# Side-chain replacements in a minibinder against a bacterial DUF2442 protein

The binder covers a surface of a bacterial DUF2442 domain-containing protein where acidic strand residues lie among hydrophobic side chains from neighboring loops and a helix.

Target sequence: MIPDVIDFEILADYKIKVKLSNGKTGIFDVAPYLDKGIFTELKDYNYFKRARIEFGTIVWPNEQDFSPETIEIKMKEIEHNKPLQQTA

Starting minibinder, 91 residues: SEEEKEKAAEALRKMIELFEGALPEVAGFLTEGKKETAEDVVAMLKKRLDAGEDAEQLIEYLIKYMFRLLDSPPGAEARMNLMKKFKKAMQ

The two are predicted to dock like this:
Amino acid sequence: MIPDVIDFEILADYKIKVKLSNGKTGIFDVAPYLDKGIFTELKDYNYFKRARIEFGTIVWPNEQDFSPETIEIKMKEIEHNKPLQQTA
Amino acid sequence: SEEEKEKAAEALRKMIELFEGALPEVAGFLTEGKKETAEDVVAMLKKRLDAGEDAEQLIEYLIKYMFRLLDSPPGAEARMNLMKKFKKAMQ
């Protein structure tokens, strides 16, 4: 089952902290996509920050998106063995 | 209102047509099973719309299904183009 994106936070270096409806949280790295077609517009950091959640995924104003399946598969899930450092 | 419901139904009809027409173009980004499932979803949406179900809820279903069907970087461009057409149909 492919989860919804329910929350996110824009981080430095084109990374996005993502929370999924299945309880997983991770860091999705957008940088590898910045030279690829429709994603080149995301290089402008002011544009990159204008992301929003729409219908369970992350979308930019000109309708670029990443599917929730891609986000879940590619994100680096936050490891539980360091929860105090990650939550403080 | 009945006017808002009819506008949503007309938008959904256009969106279903756009989505169905895009399937041959995007087939290279889908497994065989995903294409067949998408055709079944189109048929189901047409049937439920004809039965008078809430078009706004069916629109949401189609959009969320579309975001899950096209799951590769090449598919993202096709999805972007479809979403722009969907939003024009919904205005």

Binder helix 3 lies against target I2, D4 and F55, while helix 4 covers target I38, F39, E63 and D65. All structures and binding outcomes here come from computation, not experiment. Each mutant carries replacements in the binder and is compared with the incumbent, the best design so far.

## 1. K84->L

K84, in helix 4, rests against target E63. With leucine here, binding would probably be severely compromised. No reliable bound arrangement emerges, perhaps because a nonpolar side chain suits this acidic neighbor poorly.

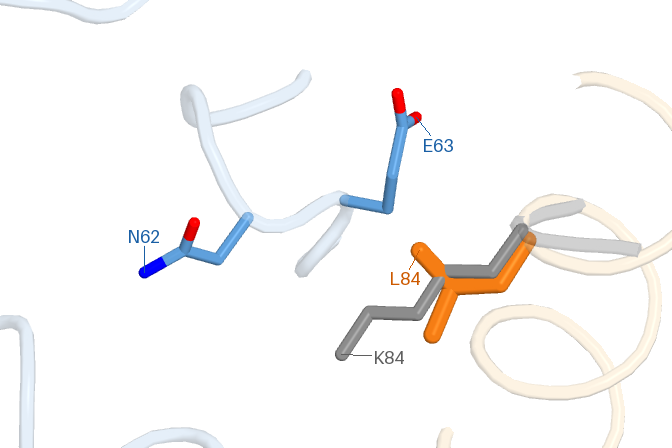
K84->L beside target N62 and E63, with the old side chain gray, the new one orange and target residues blue. The close-ups each come from a single predicted structure, whose polar contacts are dashed; the text counts only contacts that most of the models share.

## 2. K87->L

K87, in helix 4, forms salt bridges with target E54 and E63, near the like-charged R52. The mutant's predicted binding is judged far worse than the incumbent's. Its placement is uncertain, plausibly because leucine cannot pair with either glutamate.

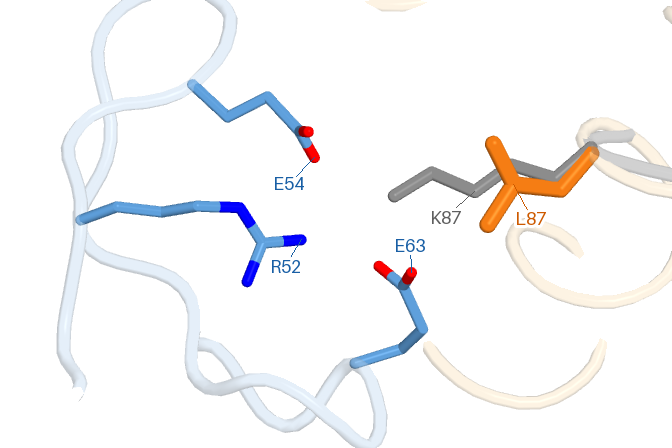
K87->L overlaid on the incumbent's pose, with target R52, E54 and E63.

## 3. R68->V and K87->W

R68, in helix 3, touches target I2 and pairs with D4, while K87 bridges target E54 and E63. This mutant is likely much looser than the incumbent. It finds no convincing pose. Both replacements remove salt-bridging charges, so either could be responsible.

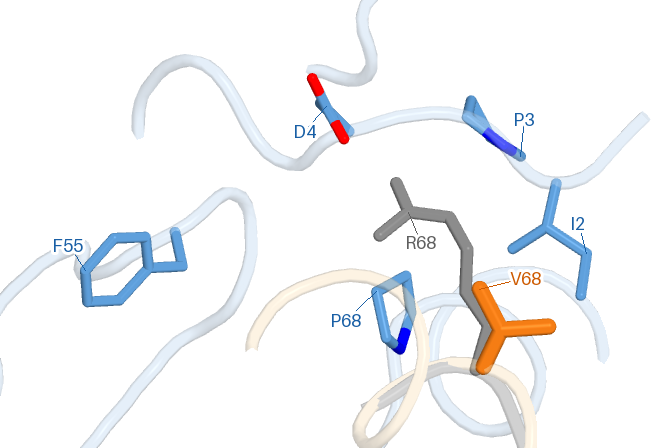
R68->V overlaid on the incumbent's pose, near target I2, D4 and F55.

## 4. F67->R

F67, in helix 3, lies against target F55, T57 and D65. According to the prediction, arginine makes the binder better at holding the target, and this mutant becomes the incumbent.

R67 keeps the T57 contact, forms a salt bridge with D65 and hydrogen-bonds to the target backbone at E54 and F55. Binder D71 also gains a hydrogen bond to target T70. Arginine probably satisfies oxygen atoms to which phenylalanine cannot donate hydrogen bonds.

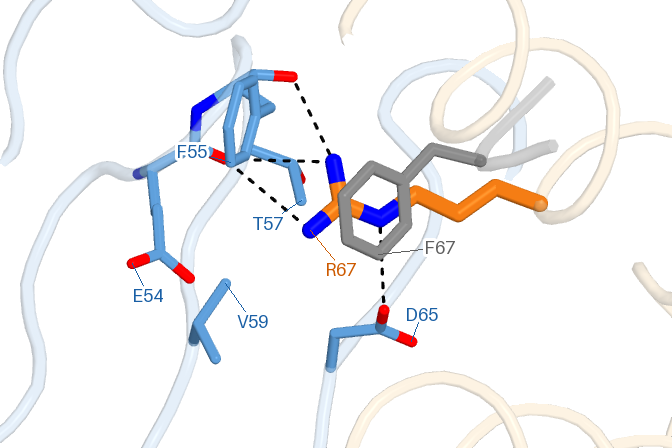
F67->R among target E54, F55, T57 and D65.

## 5. K64->R, M80->A and K87->R

K64 (helix 3) pairs with target D4, M80 (helix 4) touches target I38 and E63, and K87 bridges target E54 and E63. In the model, the combination appears neutral, so the incumbent stays.

Both arginines keep their salt bridges, and A80 loses I38. R64 gains a hydrogen bond to the target F55 backbone, while binder R67 trades its own for a salt bridge with target E54. Gains and losses may cancel.

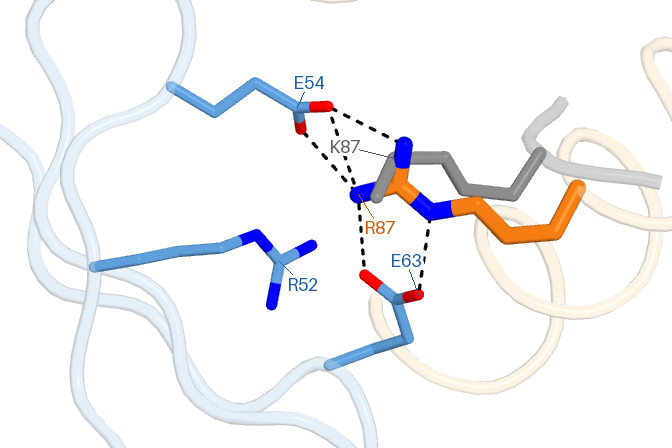
K87->R beside target R52, E54 and E63.

## 6. I59->K, D71->T and A76->H

I59 (helix 3) touches target F55, loop residue D71 hydrogen-bonds to target S67 and T70, and A76 (helix 4) grazes target I38 and F39. Following these replacements, the complex shows impaired predicted binding. H76 meets F39, but K59 has no lasting contact and T71 loses both hydrogen bonds, losses that may outweigh the gain.

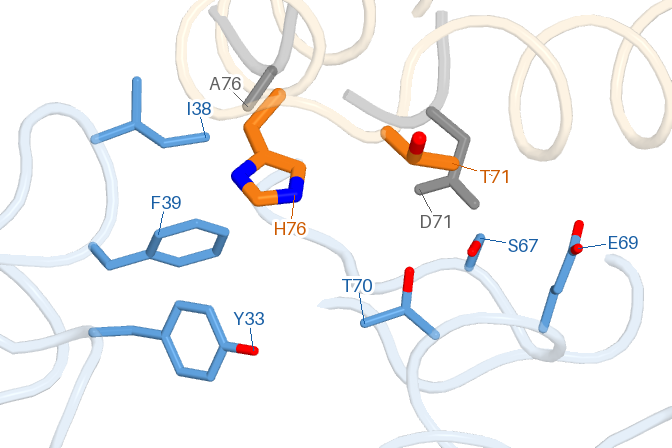
D71->T and A76->H near target I38, F39, S67 and T70.

## 7. A76->D, E77->F and M80->I

Along helix 4, A76 skims target I38 and F39, E77 touches I38, and M80 contacts I38 and E63. With these replacements, binding would probably suffer greatly. F77 adds target G37 and I80 adds target Q64, so lost packing is no explanation. The charge of D76 near hydrophobic F39 may be costly.

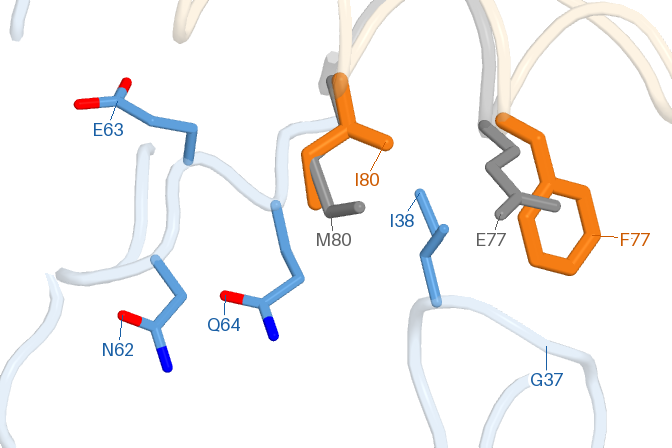
M80->I and E77->F near target G37, I38, E63 and Q64.

## 8. K64->R and K87->R

K64 pairs with target D4, and K87 with target E54 and E63. Against the incumbent, computed binding is judged worse. The salt bridges persist, R64 touches target F55, and binder R67 swaps its F55 hydrogen bond for an E54 salt bridge. These contacts do not explain the decline. Comparison with mutant 5 suggests that M80->A offsets it.

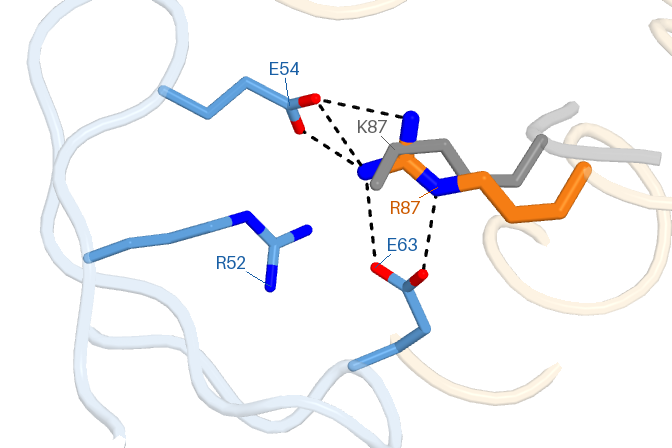
K87->R with target R52, E54 and E63.

## 9. I59->T, E77->Q and M83->V

I59, E77 and M83 (helix 4) touch target F55, I38 and E63, respectively. The mutant is expected to bind far more loosely than the incumbent. It cannot be placed reliably. Shorter, branched side chains at 59 and 83 may weaken both packing and helices.

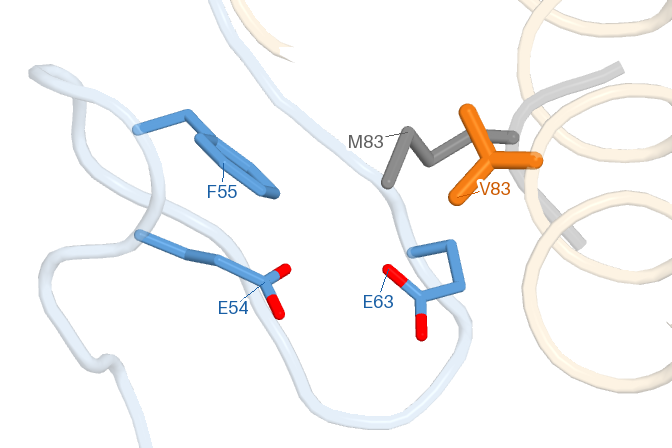
M83->V near target E54, F55 and E63.

## 10. K34->Q and R48->K

K34 and R48 sit in helix 2, without persistent target contacts. The prediction makes this mutant much worse at holding the target. Neither new residue engages it, and binder A76 gains contact with target I38, leaving the loss unexplained.

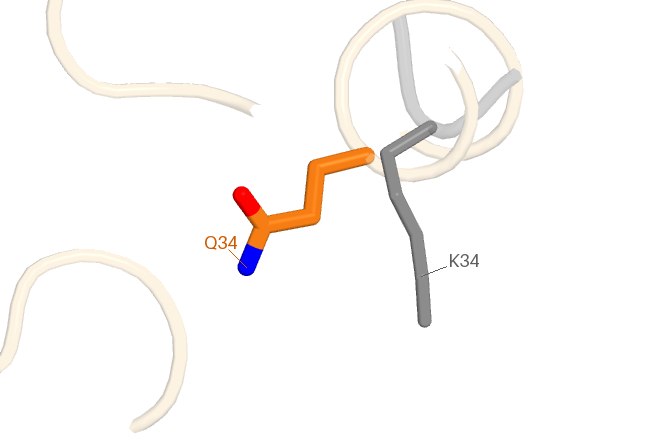
K34->Q, with no target residue close enough to draw.

## 11. I63->V, R67->K and R79->K

I63 (helix 3) touches target F55. R67 and R79 (helix 4) each pair with target D65 and hydrogen-bond to the target backbone. In the model, the combination appears to compromise binding. The F55 contact and both salt bridges survive, and K67 hydrogen-bonds to target T57. The backbone bonds vanish, suggesting that charge alone is insufficient.

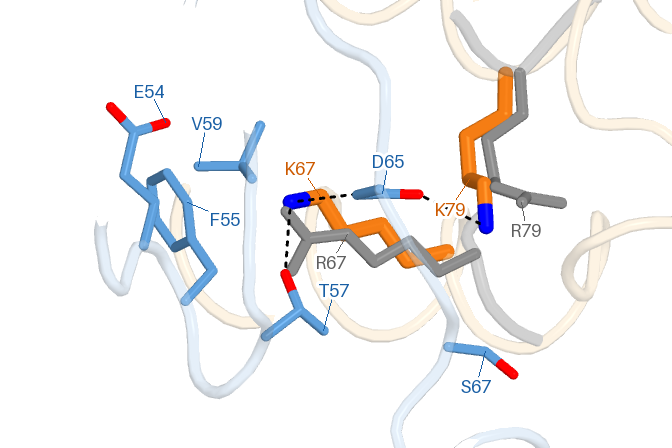
R67->K and R79->K near target E54, F55, T57 and D65.

## 12. K64->R, R67->Y and R79->H

K64 pairs with target D4, while R67 and R79 share target D65. After these replacements, the complex shows greatly impaired predicted binding. No dependable pose results, plausibly because D65 loses both positive partners.

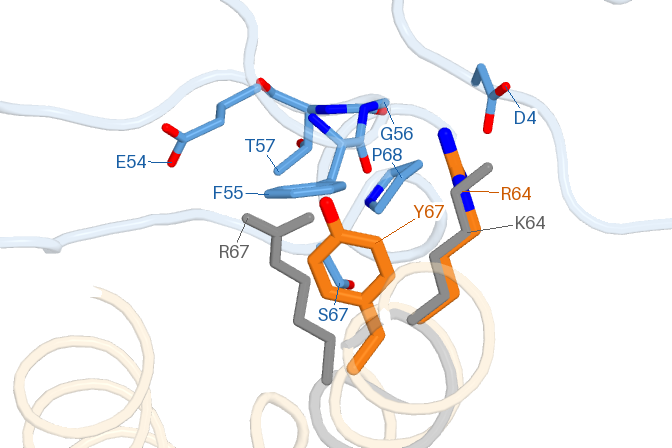
R67->Y and K64->R overlaid on the incumbent's pose, near target D4, E54, F55 and T57.

## 13. R67->F, A76->I and E77->R

R67 bonds to target D65 and nearby backbone, A76 brushes target I38 and F39, and E77 touches I38. These replacements would probably weaken binding sharply. The bound arrangement is uncertain. Undoing mutant 4 likely contributes, though the other replacements may too.

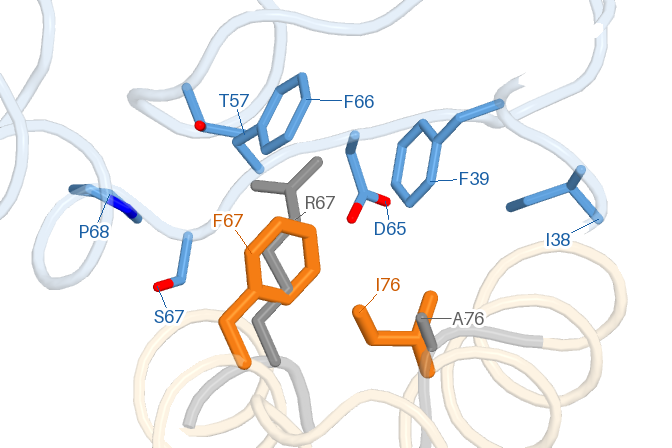
R67->F and A76->I near target I38, F39, T57 and D65.

## 14. M44->E, K64->R and K87->R

M44, in helix 2, has no lasting target contact. K64 pairs with target D4, and K87 with target E54 and E63. Predicted binding is judged better than the incumbent's, and all three replacements carry forward.

The contacts change as in mutant 8, which lacks only M44->E, so that replacement makes the difference in this background. E44 has no steady partner on the target, suggesting an indirect effect.

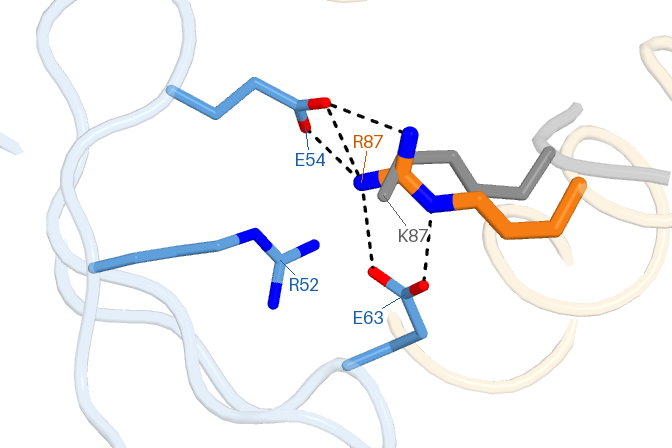
K87->R facing target R52, E54 and E63.

## 15. R68->N and R87->N

R68 touches target I2, and R87 bridges target E54 and E63. The mutant is predicted to be far looser than the incumbent. N68 retains I2, but N87 offers only a hydrogen bond to E63, and binder R67 also loses its E54 salt bridge. Poorer charge pairing is a likely cause.

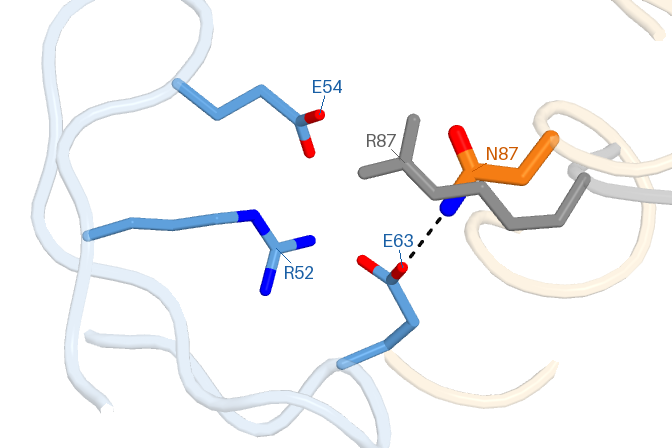
R87->N beside target R52, E54 and E63.

## 16. P73->I

P73, early in helix 4, has no stable target contact in the incumbent. According to the prediction, isoleucine leaves the binder far worse at holding the target. No trustworthy pose emerges. Proline may help shape the turn into this helix.

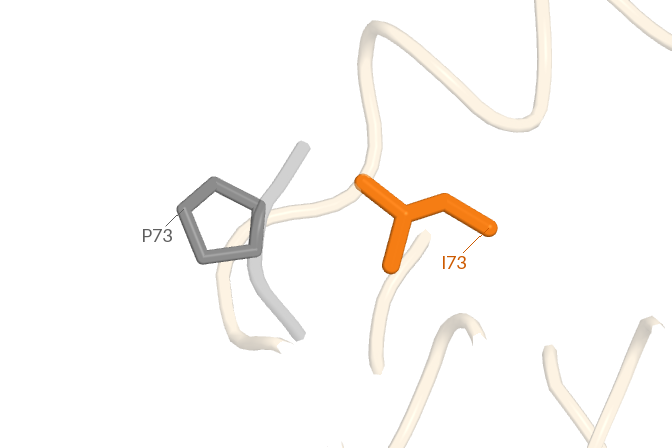
P73->I overlaid on the incumbent's pose, with no target residue close enough to draw.

## 17. R67->D and M80->I

R67 pairs with target E54 and D65, and M80 touches target I38 and E63. In the model, the pair appears to compromise binding severely. The mutant lacks a reliable placement. D67 probably repels the target's acids, although I80, also present in mutant 7, may contribute.

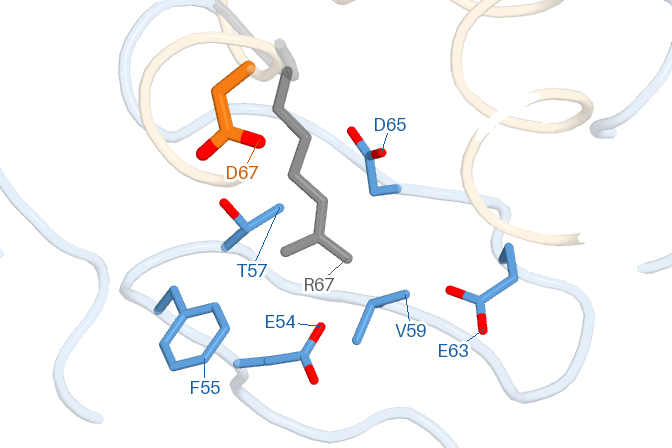
R67->D overlaid on the incumbent's pose, near target E54, T57 and D65.

## 18. R68->D and K84->R

R68 touches target I2, and K84 rests against target N62 and E63. Following the replacements, computed binding is greatly impaired. D68 leaves I2 and lies near target E69, R84 keeps only E63, and binder R67 loses its salt bridge with target E54. Repulsion between D68 and E69 may play a part.

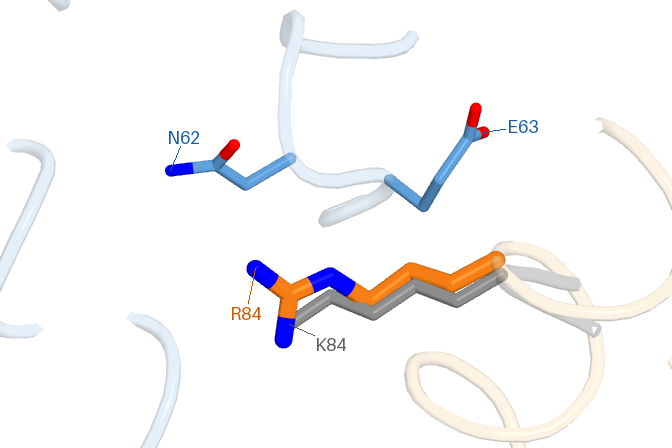
K84->R beside target N62 and E63.

## 19. A11->I and R48->K

Neither A11 (helix 1) nor R48 (helix 2) steadily contacts the target. With both replaced, binding would probably improve, and this mutant becomes the incumbent. The new residues also lack lasting target contacts, so the interface does not explain the gain. R48->K also occurs in mutant 10, and neither replacement is tested alone.

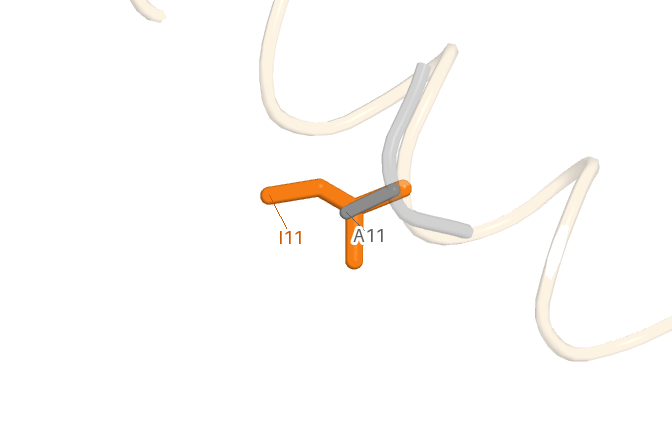
A11->I, with no target residue close enough to draw.

## The resulting design and the target's preferences

Mutant 19 is the best design overall, with far better predicted binding than the start and a confidently modelled interface. It carries A11->I, M44->E, R48->K, K64->R, F67->R and K87->R.

Final sequence: SEEEKEKAAEILRKMIELFEGALPEVAGFLTEGKKETAEDVVAELKKKLDAGEDAEQLIEYLIRYMRRLLDSPPGAEARMNLMKKFRKAMQ

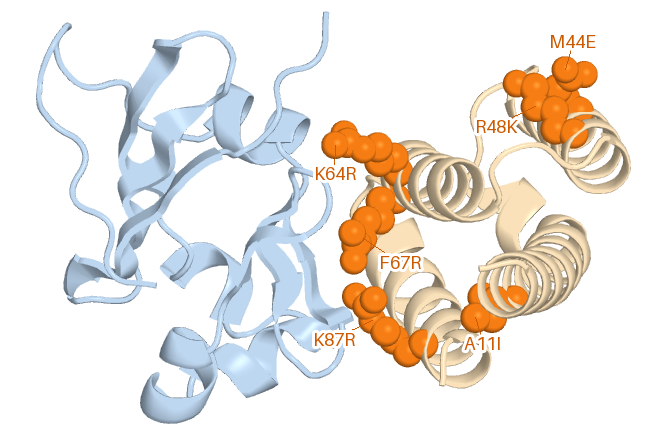
The final complex, with the target pale blue, the binder pale orange and side chains that differ from the start as orange spheres.

The predictions favor positive side chains facing the target's acids. The clearest case is arginine at binder position 67, which reaches target E54, D65 and backbone. Binder R79 also engages D65, while positions 64 and 87 pair with target D4 and E54/E63, respectively, with no clear advantage for arginine over lysine. Around these, binder E60 and I63 cover target F55, and binder A76, E77 and M80 cover the I38/F39 patch, although methionine at 80 appears dispensable.

The predictions also favor keeping binder P73, K84 and, less certainly, R68. They disfavor leucine at 84 or 87 and, on evidence from combined replacements only, aspartate at 67, 68 or 76. Positions outside the interface shift predicted binding too, so preserving contacts does not guarantee the same outcome.